Researcher: The target is the Arf-GAP domain of ADP-ribosylation factor GTPase-activating protein effector protein 2 from Saccharomyces cerevisiae: KKALSALLRDPGNSHCADCKAQLHPRWASWSLGVFICIKCAGIHRSLGTHISKVKSVDLDTWKEEHLVKLIQFKNNLRANSYYEATLADELKQRKITDTSSLQNFIKNKYEYKKWIGDLSSIE

The starting design is an antibody Fv: VH: EVQLVESGGGLVQPGGSLRLSCAASGFDFDIFSMNWVRQAPGKGLEWVGQIRSKFLNYTTHYAESVKGRFTISRDDSKNSLYLQMNSLKTEDTAVYYCARGYHFGGITIDYWGQGTTVTVSS VL: DIVMTQTPLSLSVTPGQPASISCKSSQSLLNEYGIDQLNWVLQKPGQSPQRLIYEGDERSSGVPDRFSGSGSGTDFTLKISRVEAEDVGVYYCMQGLVGGTFGQGTKLEIK

Predicted complex (target, then binder):
Amino acid sequence: KKALSALLRDPGNSHCADCKAQLHPRWASWSLGVFICIKCAGIHRSLGTHISKVKSVDLDTWKEEHLVKLIQFKNNLRANSYYEATLADELKQRKITDTSSLQNFIKNKYEYKKWIGDLSSIE
Amino acid sequence: EVQLVESGGGLVQPGGSLRLSCAASGFDFDIFSMNWVRQAPGKGLEWVGQIRSKFLNYTTHYAESVKGRFTISRDDSKNSLYLQMNSLKTEDTAVYYCARGYHFGGITIDYWGQGTTVTVSS
Amino acid sequence: DIVMTQTPLSLSVTPGQPASISCKSSQSLLNEYGIDQLNWVLQKPGQSPQRLIYEGDERSSGVPDRFSGSGSGTDFTLKISRVEAEDVGVYYCMQGLVGGTFGQGTKLEIK
């Protein structure tokens, strides 16, 4: 809707939250509040719905409740200031193309919350 | 299904204090902004204030009519919203509604509780 | 301070006929995202309020399509294409841009 379109126009959403590719992601984890590419969306699904619930911007029906956390973070950069707070700075922007490495990264990030900060880390 | 149940209303004298509670269920409480809205007998709706989610640093905002006297707080571990009302005036007599919403360039309220009645009278 | 002015304050409508309620704000309700922070709320007799429309023209889930919102900036309209008995109540517009402010309400009755 109008809100989803406004969020996607934010420059902080030009890159996938996880693999860091500049592909203007068209999937989202609405439970985690991040925009992700189709490859990362597949990996999110493998974690189970108790960790991540994903939707396609283009193919799925969106309800207002699905936008709330995306709205709270505004963009992937703000979301990652929380989820990747303690991740080394040089790794925060590094593209991850290897599928096995990406699976491990996403699992560590969201299932194990390895780099998560506190609320003050959100910029 | 979303449920918001207010409690703590009652009769109180001017100058007194009262604490309202709102128990939330059926949704992920910690990602939503929460609001209090009141309605004086026979009158329209009046927004009282808001507390934002933990992801927006729990910031609070109040209507001028209550600023300095009312405090909104929340406890995400108990899925609960609170309204502490001090220095009550007869004008504060109203049904008080707990209301769920979010903030996206402004306040949106999408679900309302059943209300609890506060009567401020000598 | 944003002032919200509703007209009319009272409406009496024959079932099946259309109804229209105007809401004007003292300043534009467009937020930084180009979205109008205007909601329409119905309070049926003896019930708590329920939202009908958000963002000026978006219908809430479960609201019949005979309800529609239009307008932008300072001038907004709620229309009911065919009024039914269940539509009786008080309709409020609410701005959410700077705090919250409700209009005075419009009481809809069936004649």

How does it sit?

Modeller: Every structure and binding outcome here is a computer prediction, not a measurement. Numbering runs sequentially along each chain. The VH loops cover a helical stretch of the target from Glu64 to Phe73, with CDR-H2 also reaching target Leu119 and Ile122, and CDR-H3 reaching target Ala3, Ala6 and Leu7. Acidic residues of CDR-L2 meet target Lys1 and Lys2, while VL Arg51 pairs with target Glu64. Each mutant is compared with its parent, the best design so far.

Researcher: VH Ser53 in CDR-H2 hydrogen-bonds to target Gln72. Does the Ser53Asp mutant retain less predicted affinity than the parent?

Modeller: Yes, it retains less. Aspartate only grazes target Gln72, and neighbouring contacts shift. A small neutral hydroxyl probably suits this spot better than a charge.

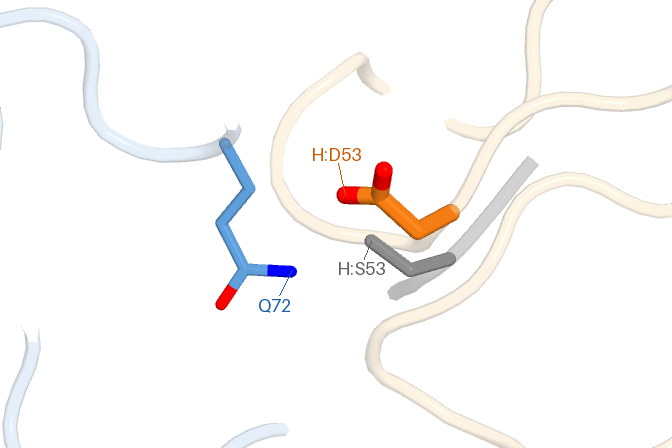
VH Ser53Asp beside target Gln72, with the old side chain gray, the new one orange and target residues blue. Throughout, dashed lines are the polar contacts of just the one model drawn; only those that persist from model to model count as bonds in the text.

Researcher: VH Phe55 in CDR-H2 lies against target Lys69, Phe73, Leu119 and Ile122, and VH Thr108 in CDR-H3 skims target Glu64. After Phe55Leu/Thr108Arg, is modelled binding more or less avid?

Modeller: Apparently neither; it looks unchanged, so the parent stays. Leucine keeps target Phe73 and Ile122 and adds Gln72, while arginine finds no steady partner. A smaller hydrophobic residue may suffice here.

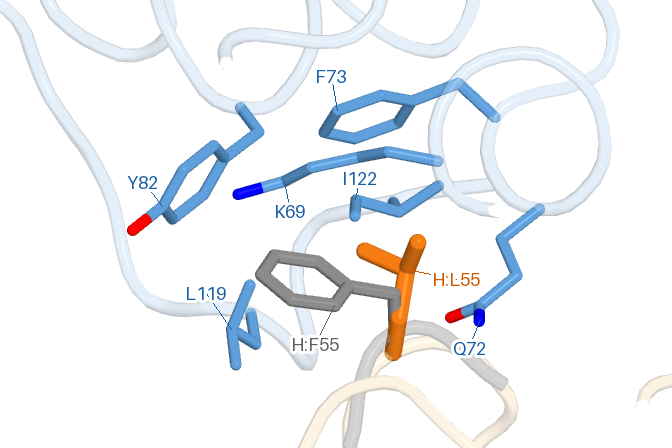
VH Phe55Leu among target Lys69, Gln72, Phe73, Leu119 and Ile122.

Researcher: VL Glu58 in CDR-L2 forms a salt bridge with target Lys1 and rests against Lys2. Is Glu58Asp worth pursuing?

Modeller: Not for binding, which is predicted to be unchanged. Aspartate pairs with both lysines, so either acid seems to serve.

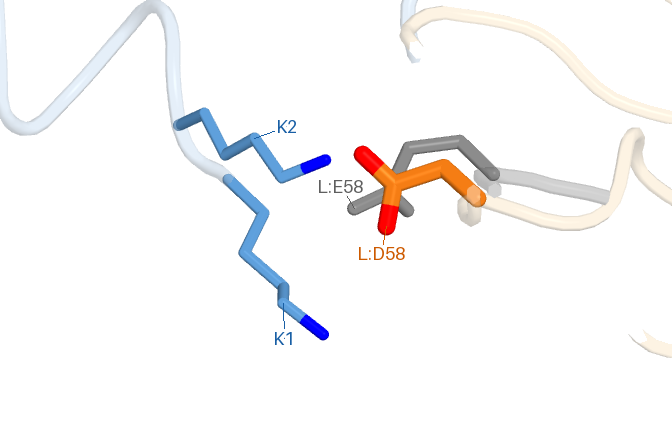
VL Glu58Asp with target Lys1 and Lys2.

Researcher: VH Leu56 in CDR-H2 brushes target Gln72. VH Tyr102 in CDR-H3 hydrogen-bonds to target Glu64 and covers Val68 and Ile71. Can Leu56Thr/Tyr102Asn out-bind the parent in the predictions?

Modeller: No, it falls far short. Threonine stays peripheral, while asparagine loses the hydrogen bond and hardly reaches the hydrophobic patch. Losing the ring is the likelier cause, though the replacements are not separated.

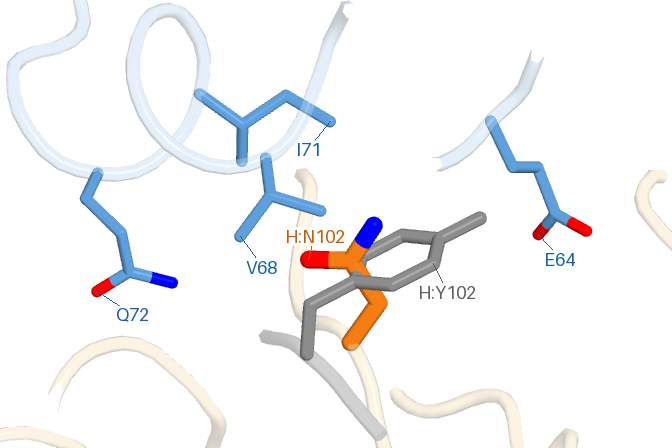
VH Tyr102Asn with target Glu64, Val68, Ile71 and Gln72.

Researcher: VH Phe32 in CDR-H1 touches target Val68. Hypothetically, would Phe32Tyr make binding worse or better?

Modeller: Better, by prediction, and this becomes the parent. Tyrosine touches the same valine, so the contacts do not explain the gain.

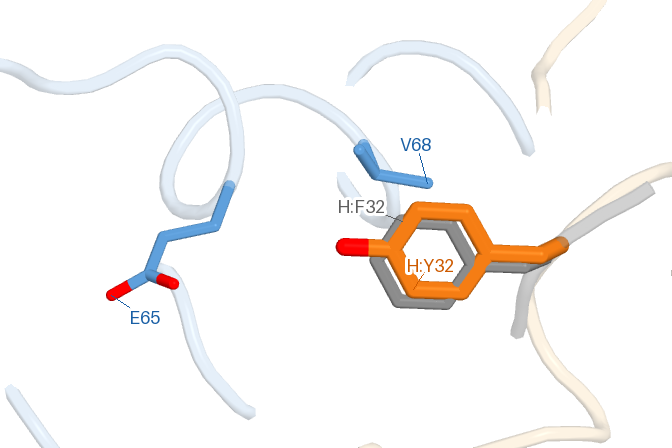
VH Phe32Tyr near target Glu65 and Val68.

Researcher: VH Phe104 in CDR-H3 nestles against target Ala3, Leu7 and Ile71. VL framework Tyr54 touches target Glu64, and VL Glu58 touches target Lys2. If we make VH Phe104Leu with VL Tyr54Asn/Glu58Tyr, do we lose predicted affinity?

Modeller: Yes, it falls steeply. The mutant cannot be placed reliably on the target, so its contacts are unknown. Removing aromatic packing and an acid together may undermine several parts of the interface.

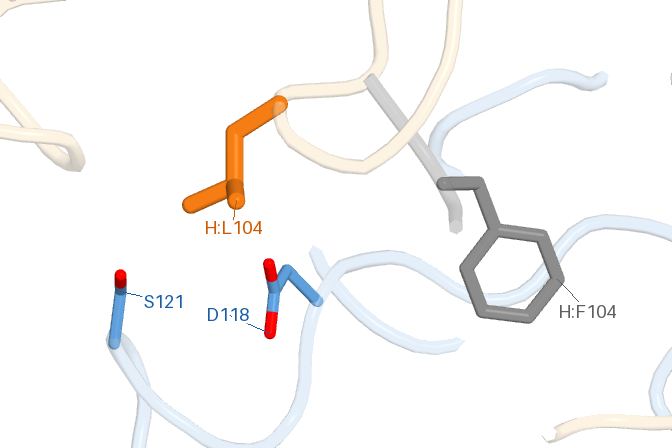
VH Phe104Leu, with the parent laid onto the mutant's pose, near target Asp118 and Ser121.

Researcher: VH Ile31 in CDR-H1 contacts target Val68 and Lys69. VH Phe55 meets target Lys69, Phe73 and Leu119, and VH Tyr102 holds target Glu64, Val68 and Ile71. Does Ile31Val/Phe55Leu/Tyr102Ile retain less computed affinity?

Modeller: Yes, it retains less. VH Val31 and Leu55 both let go of target Lys69, and VH Ile102 loses target Ile71 and the Glu64 hydrogen bond. The smaller side chains probably cover the helix less well, but none can be blamed alone.

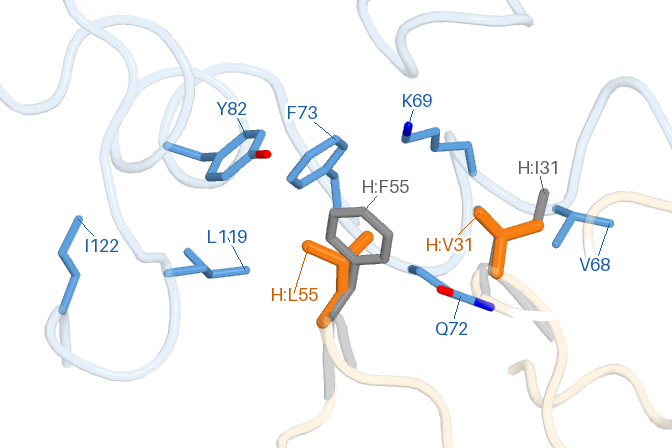
VH Ile31Val/Phe55Leu with target Val68, Lys69, Gln72, Phe73 and Leu119.

Researcher: VH Ser33 in CDR-H1 and VL Val98 in CDR-L3 have no steady contacts, while VH Asp110 in CDR-H3 sits near target Glu64. After VH Ser33Asp/Asp110Ser with VL Val98Glu, is modelled binding more or less avid?

Modeller: Slightly more avid, it seems, and all three carry forward. VH Asp33 hydrogen-bonds to target Gln72, VH Ser110 removes a like charge beside target Glu64, and VL Glu98 stays unengaged. The new bond, the eased repulsion or both could be responsible.

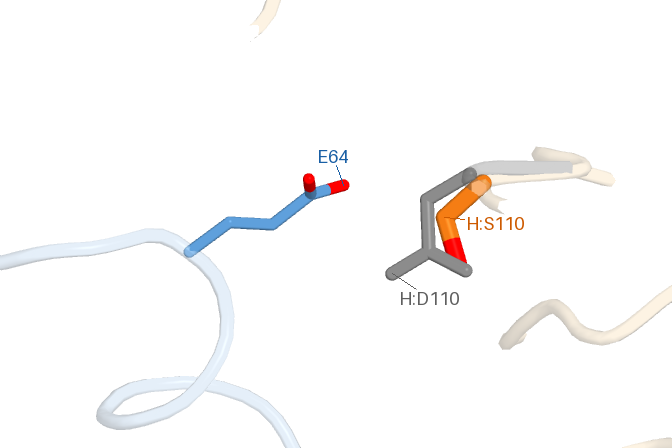
VH Asp110Ser beside target Glu64.

Researcher: VH Ile31 still contacts target Val68 and Lys69, and VH His103 in CDR-H3 grazes target Ile71 and Gln72. Is Ile31His/His103Val worth pursuing?

Modeller: No, it is predicted to bind worse. VH His31 hydrogen-bonds to target Lys69 but leaves Val68, while VH Val103 remains marginal. VH Tyr102 also loses that target valine, and VH Ser53 loses its hydrogen bond. The new polar contact may not repay those losses.

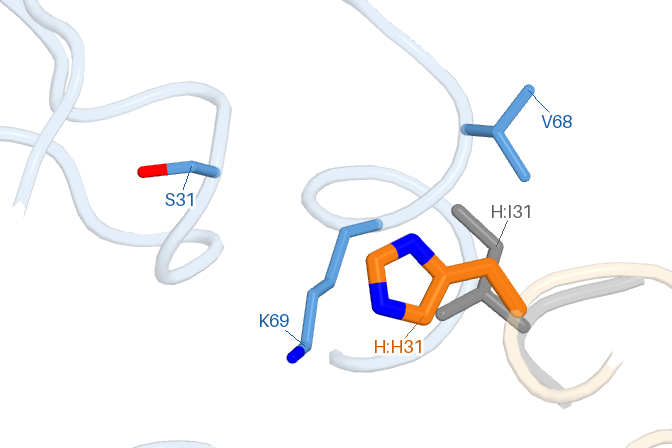
VH Ile31His with target Ser31, Val68 and Lys69.

Researcher: VH Tyr32 touches target Val68, and VH Ser110 skims target Glu64. Can Tyr32Phe/Ser110Asp out-bind the parent in the predictions?

Modeller: No, it falls short. Phenylalanine keeps the valine contact, but the like charge returns beside target Glu64, and VH Ser53 loses its bond to target Gln72. This fits the earlier preference for tyrosine and a possible cost from repulsion.

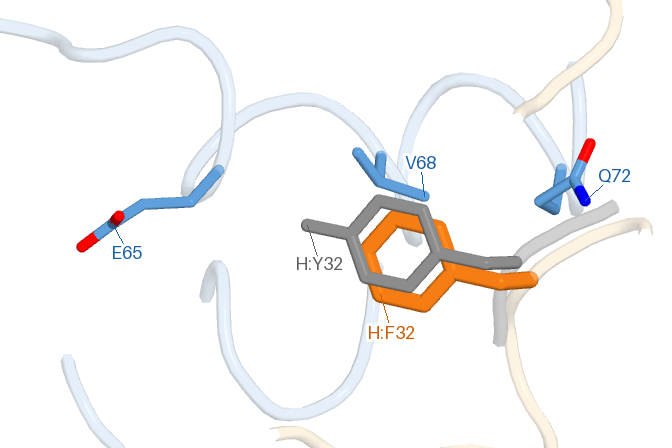
VH Tyr32Phe near target Glu65, Val68 and Gln72.

Researcher: VH Leu56 now leans on target Gln72, VH Phe104 on target Ala3, Ala6, Leu7 and Ile71, and VL Ile35 in CDR-L1 on target Lys2. Hypothetically, would VH Leu56Asn/Phe104Val with VL Ile35Tyr make binding worse or better?

Modeller: Neither, by prediction, so the parent stays. VH Val104 gives up target Ala6 and Leu7, but VH Asn56 hydrogen-bonds to target Gln72 and VL Tyr35 extends to target Ala3. Gains may offset losses, or the phenylalanine ring may be dispensable.

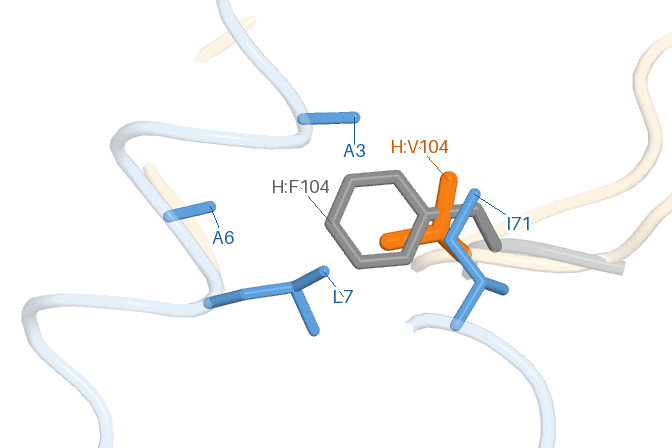
VH Phe104Val among target Ala3, Ala6, Leu7 and Ile71.

Researcher: Return to VH Ile31, against target Val68 and Lys69, and VH Ser110, near target Glu64. If we make Ile31Asp/Ser110Asn, do we lose predicted affinity?

Modeller: Yes, it falls slightly. VH Asp31 forms a salt bridge with target Lys69 but leaves Val68, while VH Asn110 settles against target Glu64. Again, a polar gain may not quite replace hydrophobic contact.

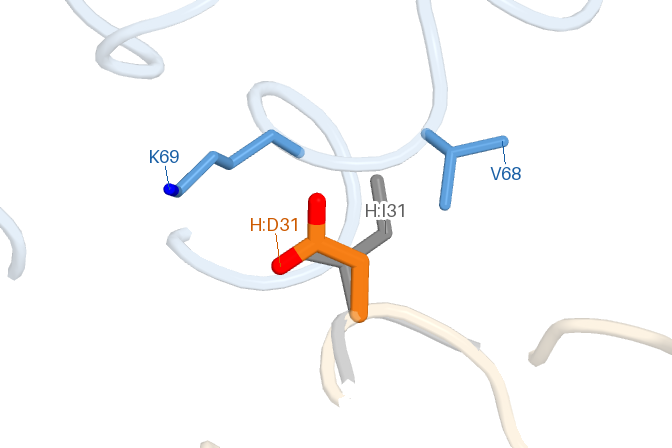
VH Ile31Asp with target Val68 and Lys69.

Researcher: VH Leu56 leans on target Gln72, and VH His103 grazes target Ile71 and Gln72. Does Leu56Asp/His103Thr retain less computed affinity?

Modeller: No, it holds more, and becomes the parent. Both new residues make only glancing contact, while VH Phe55 gains target Gln72 and loses a backbone hydrogen bond to target Arg78. An acid might suit nearby target Lys74 and Arg78, but no salt bridge appears, and the contacts leave the gain unexplained.

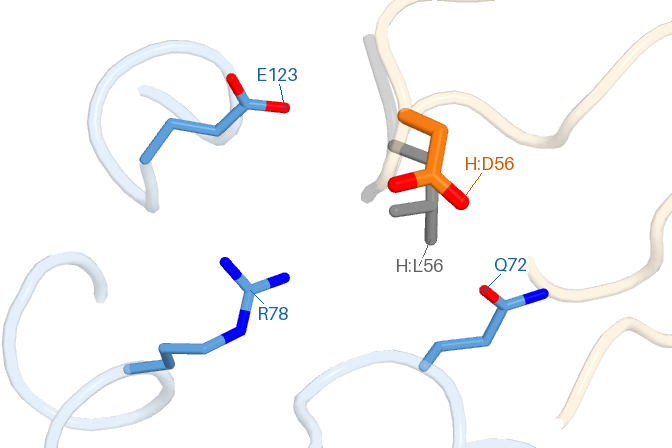
VH Leu56Asp near target Gln72, Arg78 and Glu123.

Researcher: VH Phe55 now spans target Lys69, Gln72, Phe73, Leu119 and Ile122. VH Thr103 brushes target Ile71, and VL Tyr33 in CDR-L1 touches target Ala6. After VH Phe55Tyr/Thr103His with VL Tyr33Phe, is modelled binding more or less avid?

Modeller: Apparently neither, so the parent stays. VH Tyr55 trades target Lys69 and Ile122 for a backbone hydrogen bond to Arg78. VH His103 stays peripheral, VL Phe33 keeps target Ala6, and VH Asp56 pairs with target Lys74. These shifts may cancel.

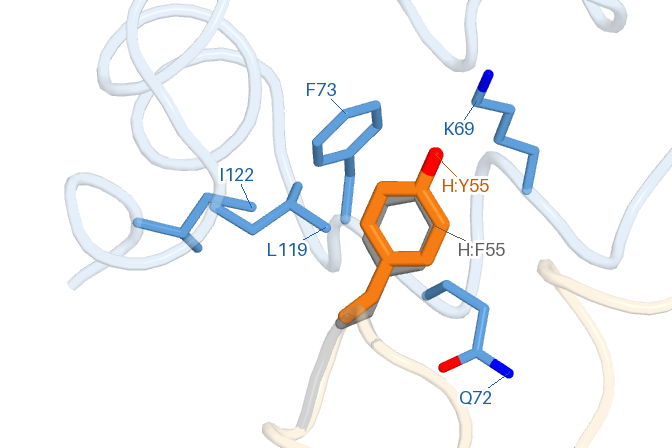
VH Phe55Tyr among target Lys69, Gln72, Phe73, Leu119 and Ile122.

Researcher: VH Ser53 hydrogen-bonds to target Gln72, and VH Gly105 in CDR-H3 has no lasting contact. Is Ser53Asp/Gly105Glu worth pursuing?

Modeller: No, it is predicted to bind far worse. Aspartate does bond to target Gln72 here, and glutamate just reaches target Lys74. However, despite new contacts nearby, VH Phe55 loses target Gln72 and Leu119, and VH Phe104 loses target Ala6. Aspartate may again disturb its neighbours, and replacing glycine could strain CDR-H3.

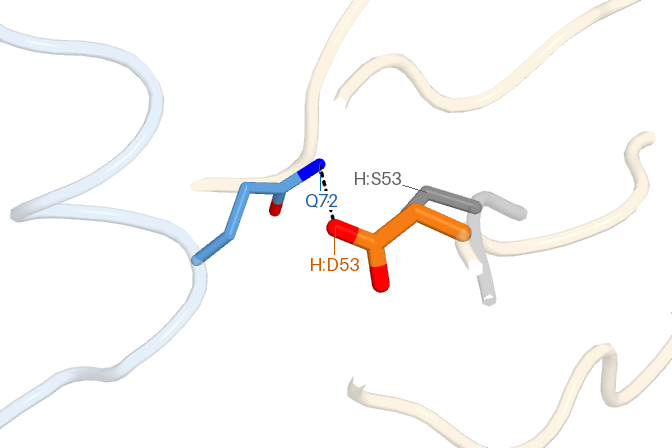
VH Ser53Asp beside target Gln72.

Researcher: Which design is best overall?

Modeller: The one carrying VH Phe32Tyr/Ser33Asp/Leu56Asp/His103Thr/Asp110Ser and VL Val98Glu. It is predicted to bind far better than the start, with a confidently modelled interface: VH: EVQLVESGGGLVQPGGSLRLSCAASGFDFDIYDMNWVRQAPGKGLEWVGQIRSKFDNYTTHYAESVKGRFTISRDDSKNSLYLQMNSLKTEDTAVYYCARGYTFGGITISYWGQGTTVTVSS VL: DIVMTQTPLSLSVTPGQPASISCKSSQSLLNEYGIDQLNWVLQKPGQSPQRLIYEGDERSSGVPDRFSGSGSGTDFTLKISRVEAEDVGVYYCMQGLEGGTFGQGTKLEIK

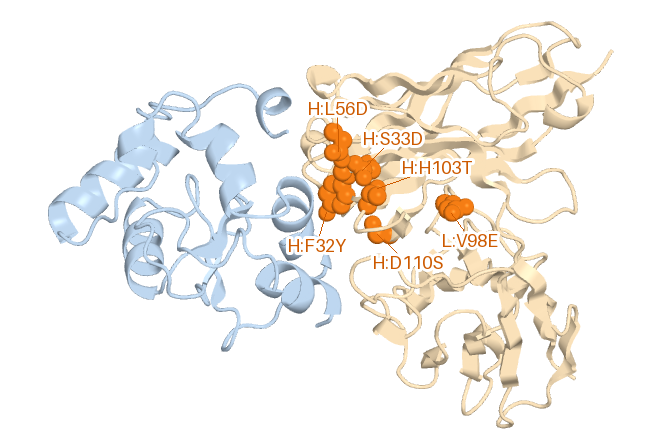
The final complex, with the target pale blue, the binder pale orange and side chains that differ from the start as orange spheres.

Researcher: What does this target want from a binder?

Modeller: The predictions favor hydrophobic cover over target Val68 and Ile71, supplied by isoleucine at VH 31 and tyrosines at VH 32 and 102. Of these, only the preference at VH 32 rests on a single replacement. VH 55 covers the patch around target Phe73, and VH 104 the patch around target Ala3 and Leu7. Both suit phenylalanine, though other hydrophobic residues hold level in some combinations.

Around that core, they favor hydrogen bonds to target Gln72 from VH Ser53 and Asp33, and CDR-L2 acids facing target Lys2. Target Glu64 is met by VL Arg51 and Tyr54, with a small neutral residue at VH 110. Aspartate at VH 56 and threonine at VH 103 are favored as a pair.

The predictions argue against aspartate at VH 53 and, less directly, against an acid at VH 110, polar residues at VH 31, a smaller side chain at VH 102, or replacing VH Phe104, VL Tyr54 and VL Glu58 together. A new hydrogen bond or salt bridge does not reliably make up for lost hydrophobic packing.